The binder covers a surface of an Enterobacterales heavy metal-binding domain-containing protein made up of the N-terminal strand, the loop after it, one face of a helix and parts of neighbouring strands.

Target sequence: MSKIVLSTNTIPAEFELIEIHGFTEYTQKIEISDKGLIRNITERNRNEHQEALDNFVRNAGNQGNVIFDVKISTAVGQFKNGTFLYKTYYGTVATVERKSPN

Starting minibinder, 77 residues: STEIEEVGPNYIIFSLGKNRIEISLRGKKKDIKNFIKDLLKILKSGDSDAEKKFRIYDLAFEVEKKTDVIIFIQPLN

Predicted complex (target, then binder):
Amino acid sequence: MSKIVLSTNTIPAEFELIEIHGFTEYTQKIEISDKGLIRNITERNRNEHQEALDNFVRNAGNQGNVIFDVKISTAVGQFKNGTFLYKTYYGTVATVERKSPN
Amino acid sequence: STEIEEVGPNYIIFSLGKNRIEISLRGKKKDIKNFIKDLLKILKSGDSDAEKKFRIYDLAFEVEKKTDVIIFIQPLN
């Protein structure tokens, strides 16, 4: 199910918080190729990083329509079989409703 | 004041007053294209920054209800 993902720690004033469902997190493992430096510079539009967001929302389950207070952390692991970037999304899953315009 | 800084295939970076914002999208290409088109129309309108902010969140809520598009809104300051 689709959700709105917000990096802010508050729900916008236009919405009312109905229920907090809980904390969620997801770590995407991304292989860094021999071209890792070039990819790091241009990663904003890379499919692997954008798929991490999709997987984060899917992993959050079917409850709620928003994930807020979203933070992103990264770590690099170097191993015998390669170098990997670990991208972790975490946030709070909630249900919000749009307030009446008046 | 509104400034459109960058428009990509599945993201847009813009400013509302002092607030520099990125909206990133995942989903079907048609739904993403429609969201960006509607977002650009809001940003290019003559509305105040406050009214644009309201309309942007209103758009995001409607798109979330009607499509499978994931909308990630983040400040860039």

All structures and binding outcomes here are computed predictions, not measurements. Each trial mutates the baseline, the best design so far, and is compared with it.

In trial 1, modelling Y57→L + D58→Q + E64→N suggests poorer binding. All three sit in the binder's second helix. Neither the start nor the variant docks reliably, so contacts cannot explain the difference.

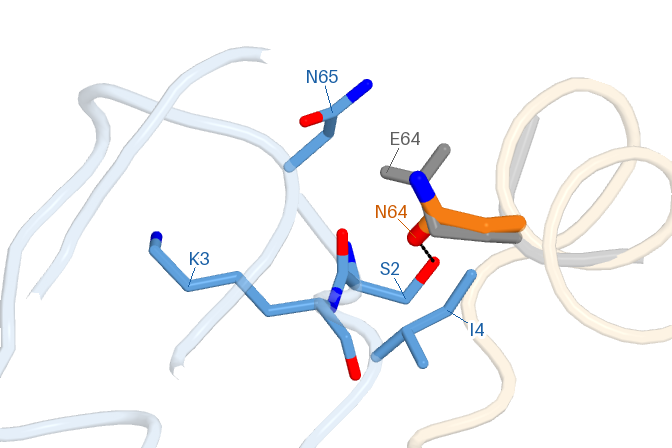
E64→N beside target S2, K3, I4 and N65, with the old side chain gray, the new one orange and target residues blue. Each close-up shows one of several predicted models, with close polar atoms joined by dashes; the text follows the consensus of the predictions, so the two can differ.

In trial 2, E22→D + F72→K likely makes a looser binder. It shortens an acid in strand 3 and replaces a ring in strand 4 with a charge. The binder's placement remains uncertain.

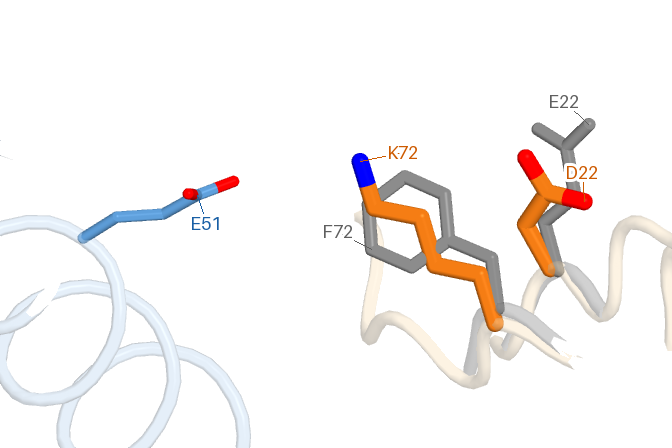
F72→K and E22→D with target E51, the old binder laid onto the new pose.

Trial 3 makes the change E22→S + I70→Q, and predicted binding declines. The same two strands receive neutral polar residues, again without a dependable complex to interpret.

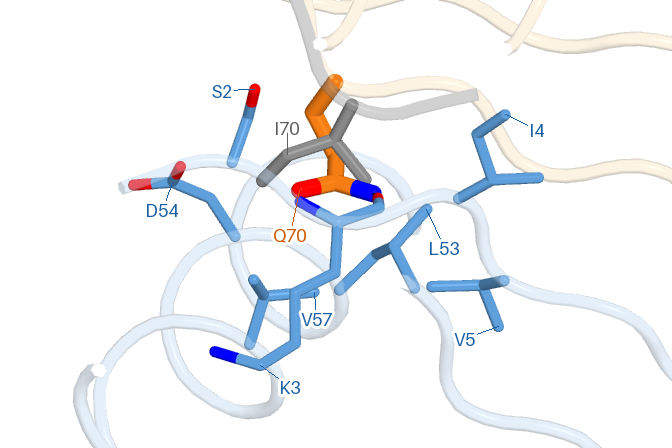
I70→Q with target V5, L53, D54 and V57.

Trial 4 tests mutant Y11→M + E64→D; computed binding is diminished. Strand 2 loses a ring and helix 2 gets a shorter acid, but their effects cannot be separated.

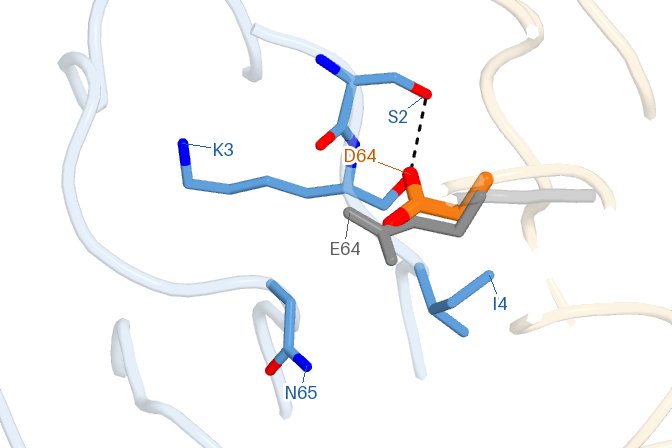
E64→D with target S2, K3, I4 and N65.

In trial 5, the predicted effect of F61→D is unfavorable. An acid replaces an aromatic side chain on helix 2, and docking is still unresolved.

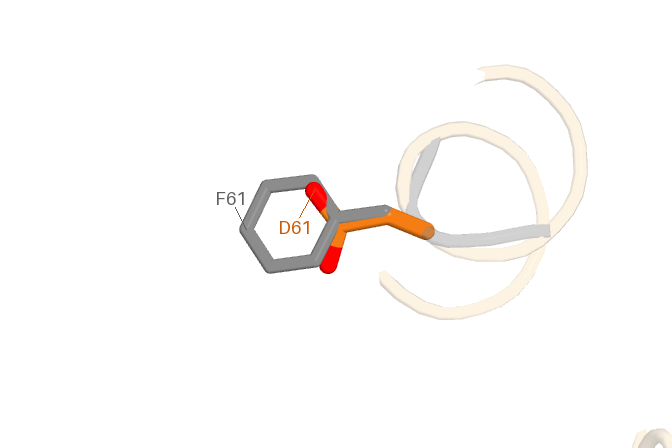
F61→D, the old binder laid onto the new pose, with no target residue near enough to draw.

Trial 6, I71→S + F72→Y, is a predicted setback. Strand 4 becomes more polar, with no trustworthy contacts to show why that matters. The start remains the baseline.

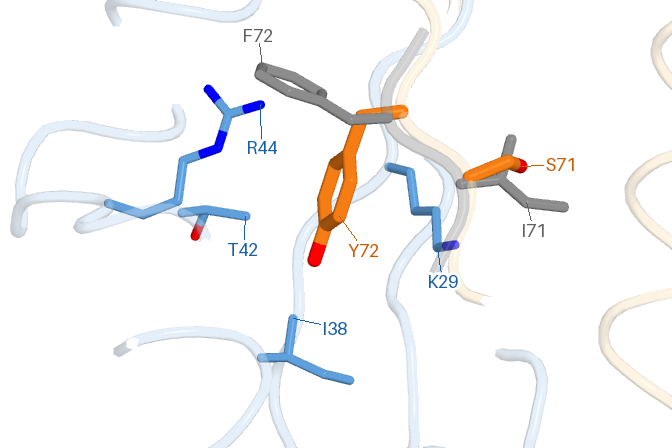
I71→S and F72→Y with target K29, I38, T42 and R44, the old binder laid onto the new pose.

In trial 7, modelling D58→S + E64→I suggests far better binding. A well-defined complex appears. Binder I64 rests against target S2, K3, I4 and N65 and forms a backbone hydrogen bond with S2, while binder S58 only grazes target F15 and R98. A hydrophobic side chain plausibly suits target I4 better than glutamate, whose charge is costly to bury, though neither mutation is isolated. Both carry forward.

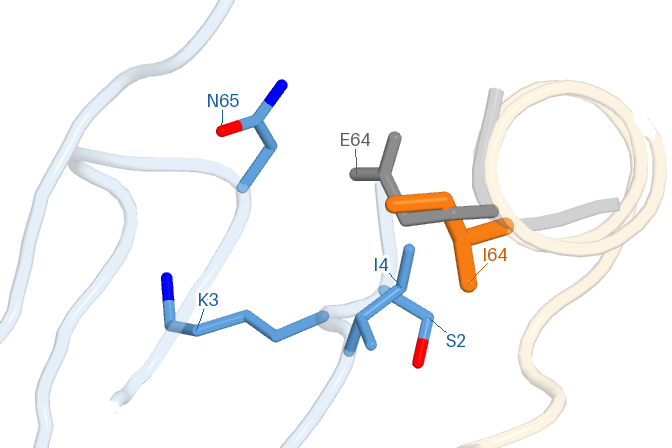
E64→I with target S2, K3, I4 and N65.

In trial 8, F61→D is expected to make a tighter binder. The ring lies against target I4, F15 and V96; aspartate keeps only F15 of these but adds a salt bridge to target R98. The same mutation loses in trial 5, so context matters: the binder now docks, and with its D58 gone, target R98 may be free for another acid. D61 joins the baseline.

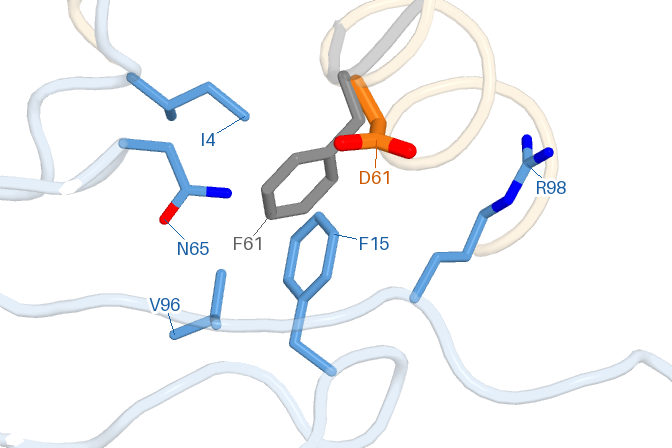
F61→D with target I4, F15, V96 and R98.

Trial 9 makes the change I73→K, and predicted binding declines sharply. Binder I73 pairs its backbone with target V5 and S7 and leans on target L6. With lysine, reliable docking is lost, perhaps because a charge beside that leucine disrupts the strand pairing.

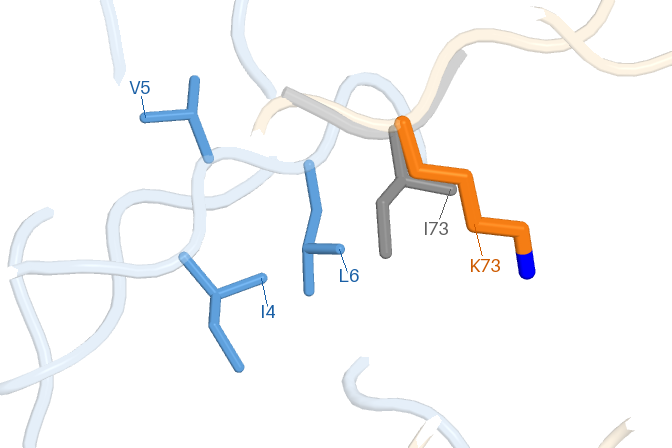
I73→K with target I4, V5 and L6, the variant laid onto the earlier pose.

Trial 10 tests mutant R26→T; computed binding is roughly preserved. On strand 3, threonine keeps arginine's packing against target Q50 and D54 and its hydrogen bond to the Q50 backbone, losing the one to the side chain. New contacts from binder Y11 and E22 to target R46 may compensate. The baseline keeps R26.

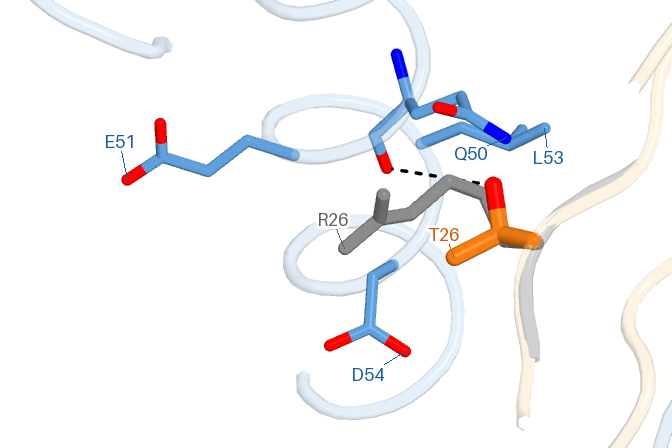
R26→T with target Q50, E51, L53 and D54.

In trial 11, the predicted effect of F72→I is unfavorable. The ring reaches target V5, L53, V70 and I72, whereas isoleucine reaches only the first two, and binder I70 also loses target L53. Hydrophobicity alone seems insufficient here without phenylalanine's reach.

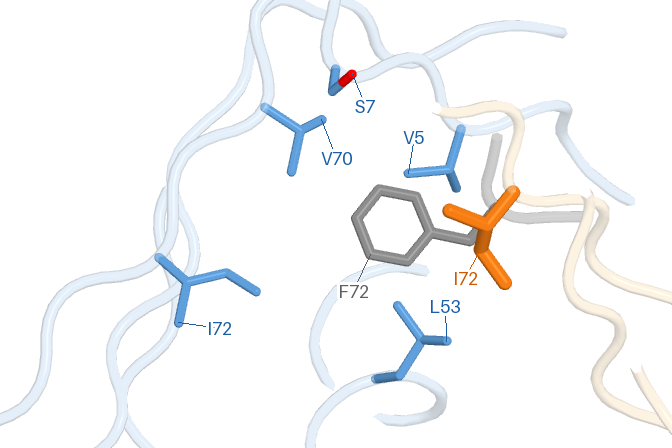
Binder F72→I with target V5, L53, V70 and I72.

Trial 12, S58→D, is about neutral in the prediction. A hydrogen bond from the binder backbone to target R98 gives way to a salt bridge. Binder D61 already pairs with that arginine, so a second acid may add little. S58 stays.

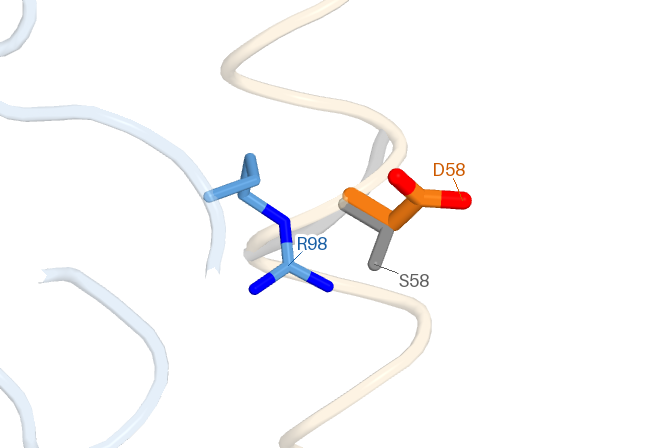
S58→D with target R98.

In trial 13, modelling Y57→W + I64→D suggests far poorer binding. In the baseline, Y57 lies against target P12, E14 and F15, and I64 against the target's N-terminal segment; the variant has no dependable placement. Returning an acid to position 64 is a plausible cause, but the bulkier tryptophan may contribute.

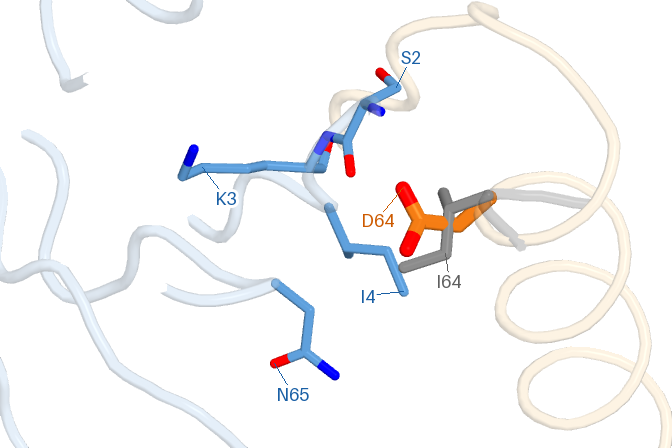
I64→D with target S2, K3, I4 and N65.

In trial 14, F54→L + S58→D + D61→F is expected to make a tighter binder. Binder D58 takes over the salt bridge to target R98, while the restored F61 nestles among target I4, F15, N65, V66 and V96. Binder position 54 keeps target E14 and exchanges P101 for F15, and binder Y57 loses target E14. Having both the charge pair and the hydrophobic packing may explain the gain, although leucine's share is unknown. All three carry forward.

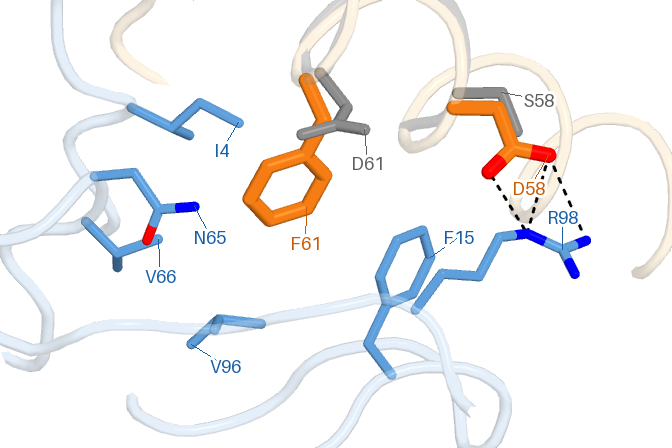
D61→F and S58→D with target I4, F15, V66, V96 and R98.

Trial 15 makes the change R55→K + I64→D + F72→K, and predicted binding falls steeply. The complex becomes uncertain. Binder R55 has no consistent target contact to lose, so suspicion falls on the new charges: one replaces I64 beside target I4, the other F72 beside target V5, L53 and I72.

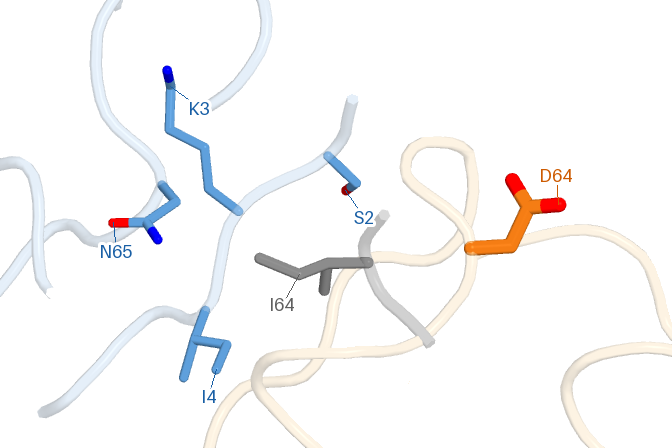
I64→D with target S2, K3, I4 and N65, the variant laid onto the earlier pose.

Trial 16 tests mutant R26→D + F61→D; computed binding is greatly diminished. Binder R26 hydrogen-bonds to target Q50 and forms a salt bridge with target D54; aspartate makes no lasting contact and may be repelled. Binder D61 trades the ring's packing for target R98, already paired in the baseline. The binder shifts, making new contacts with target R46, H49 and E14 but losing packing from its own L54 and Y57. Either mutation could drive the loss.

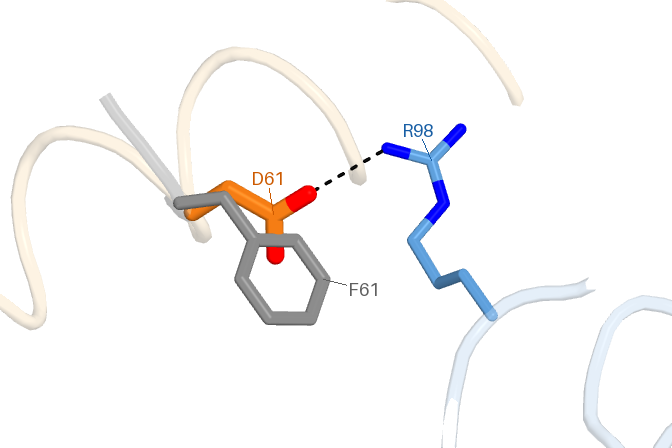
F61→D with target R98, the old binder laid onto the new pose.

In trial 17, the predicted effect of D58→E + I70→A + I73→L is strongly unfavorable. Binder E58 retains the salt bridge to target R98 but not the packing. Binder A70 loses target D54 while gaining a backbone hydrogen bond to target S2, and binder L73 keeps its strand pairing but loses target L6. Binder R26 also gives up contacts, including its salt bridge. Thinner packing at several sites may add up.

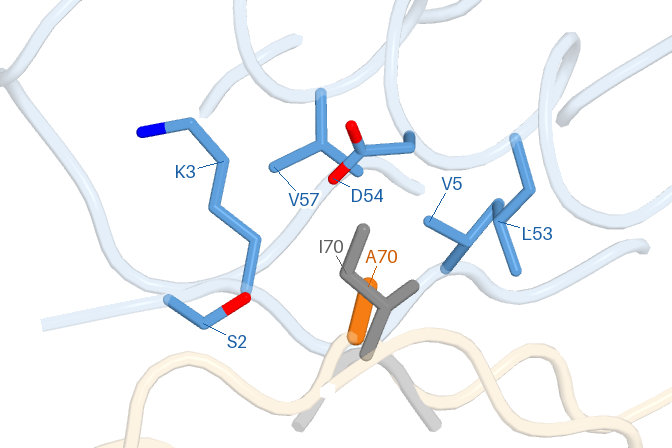
I70→A with target S2, L53, D54 and V57.

Trial 18, A60→S, is a roughly neutral change in predicted binding. Both small side chains touch target I4, so the added hydroxyl appears tolerated. The baseline keeps A60.

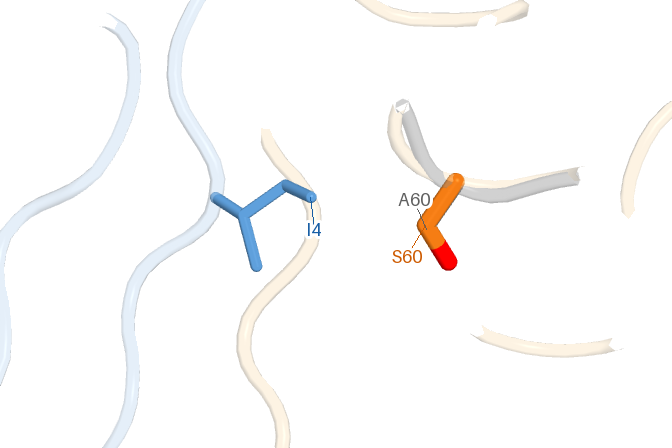
A60→S with target I4.

The best design is that of trial 14, predicted to bind far better than the start, with a confidently modelled interface. Positions 58 and 61 are back to their original residues, leaving F54→L + E64→I as the net change.

Final sequence: STEIEEVGPNYIIFSLGKNRIEISLRGKKKDIKNFIKDLLKILKSGDSDAEKKLRIYDLAFEVIKKTDVIIFIQPLN

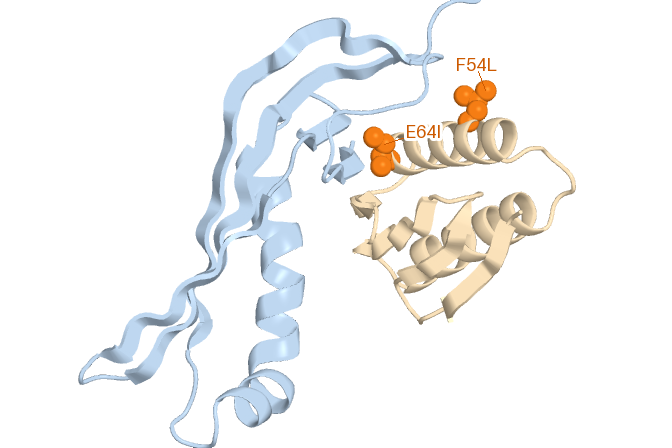
The final complex, target pale blue and binder pale orange, with side chains that differ from the start as orange spheres.

The predictions favor a binder strand that pairs with target K3, V5 and S7 through the backbone of positions 71 and 73. Its side chains are best kept large and hydrophobic: I70 against the target helix, F72 reaching target V5, L53 and I72, and I73 against target L6. On helix 2 they favor I64 and F61 around target I4, with L54 and Y57 beside target F15, though most of that evidence comes from combined mutations. Alanine or serine fits at binder position 60.

Around this core, the predictions favor an acid for target R98, preferably at binder position 58 so that 61 can stay aromatic, and arginine or threonine at binder position 26 for target Q50 and D54. They argue against lysine at binder position 73 and a smaller side chain at 72 and, less directly, against charges at 64 or 72, an acid at 26, and a small or polar residue at 70.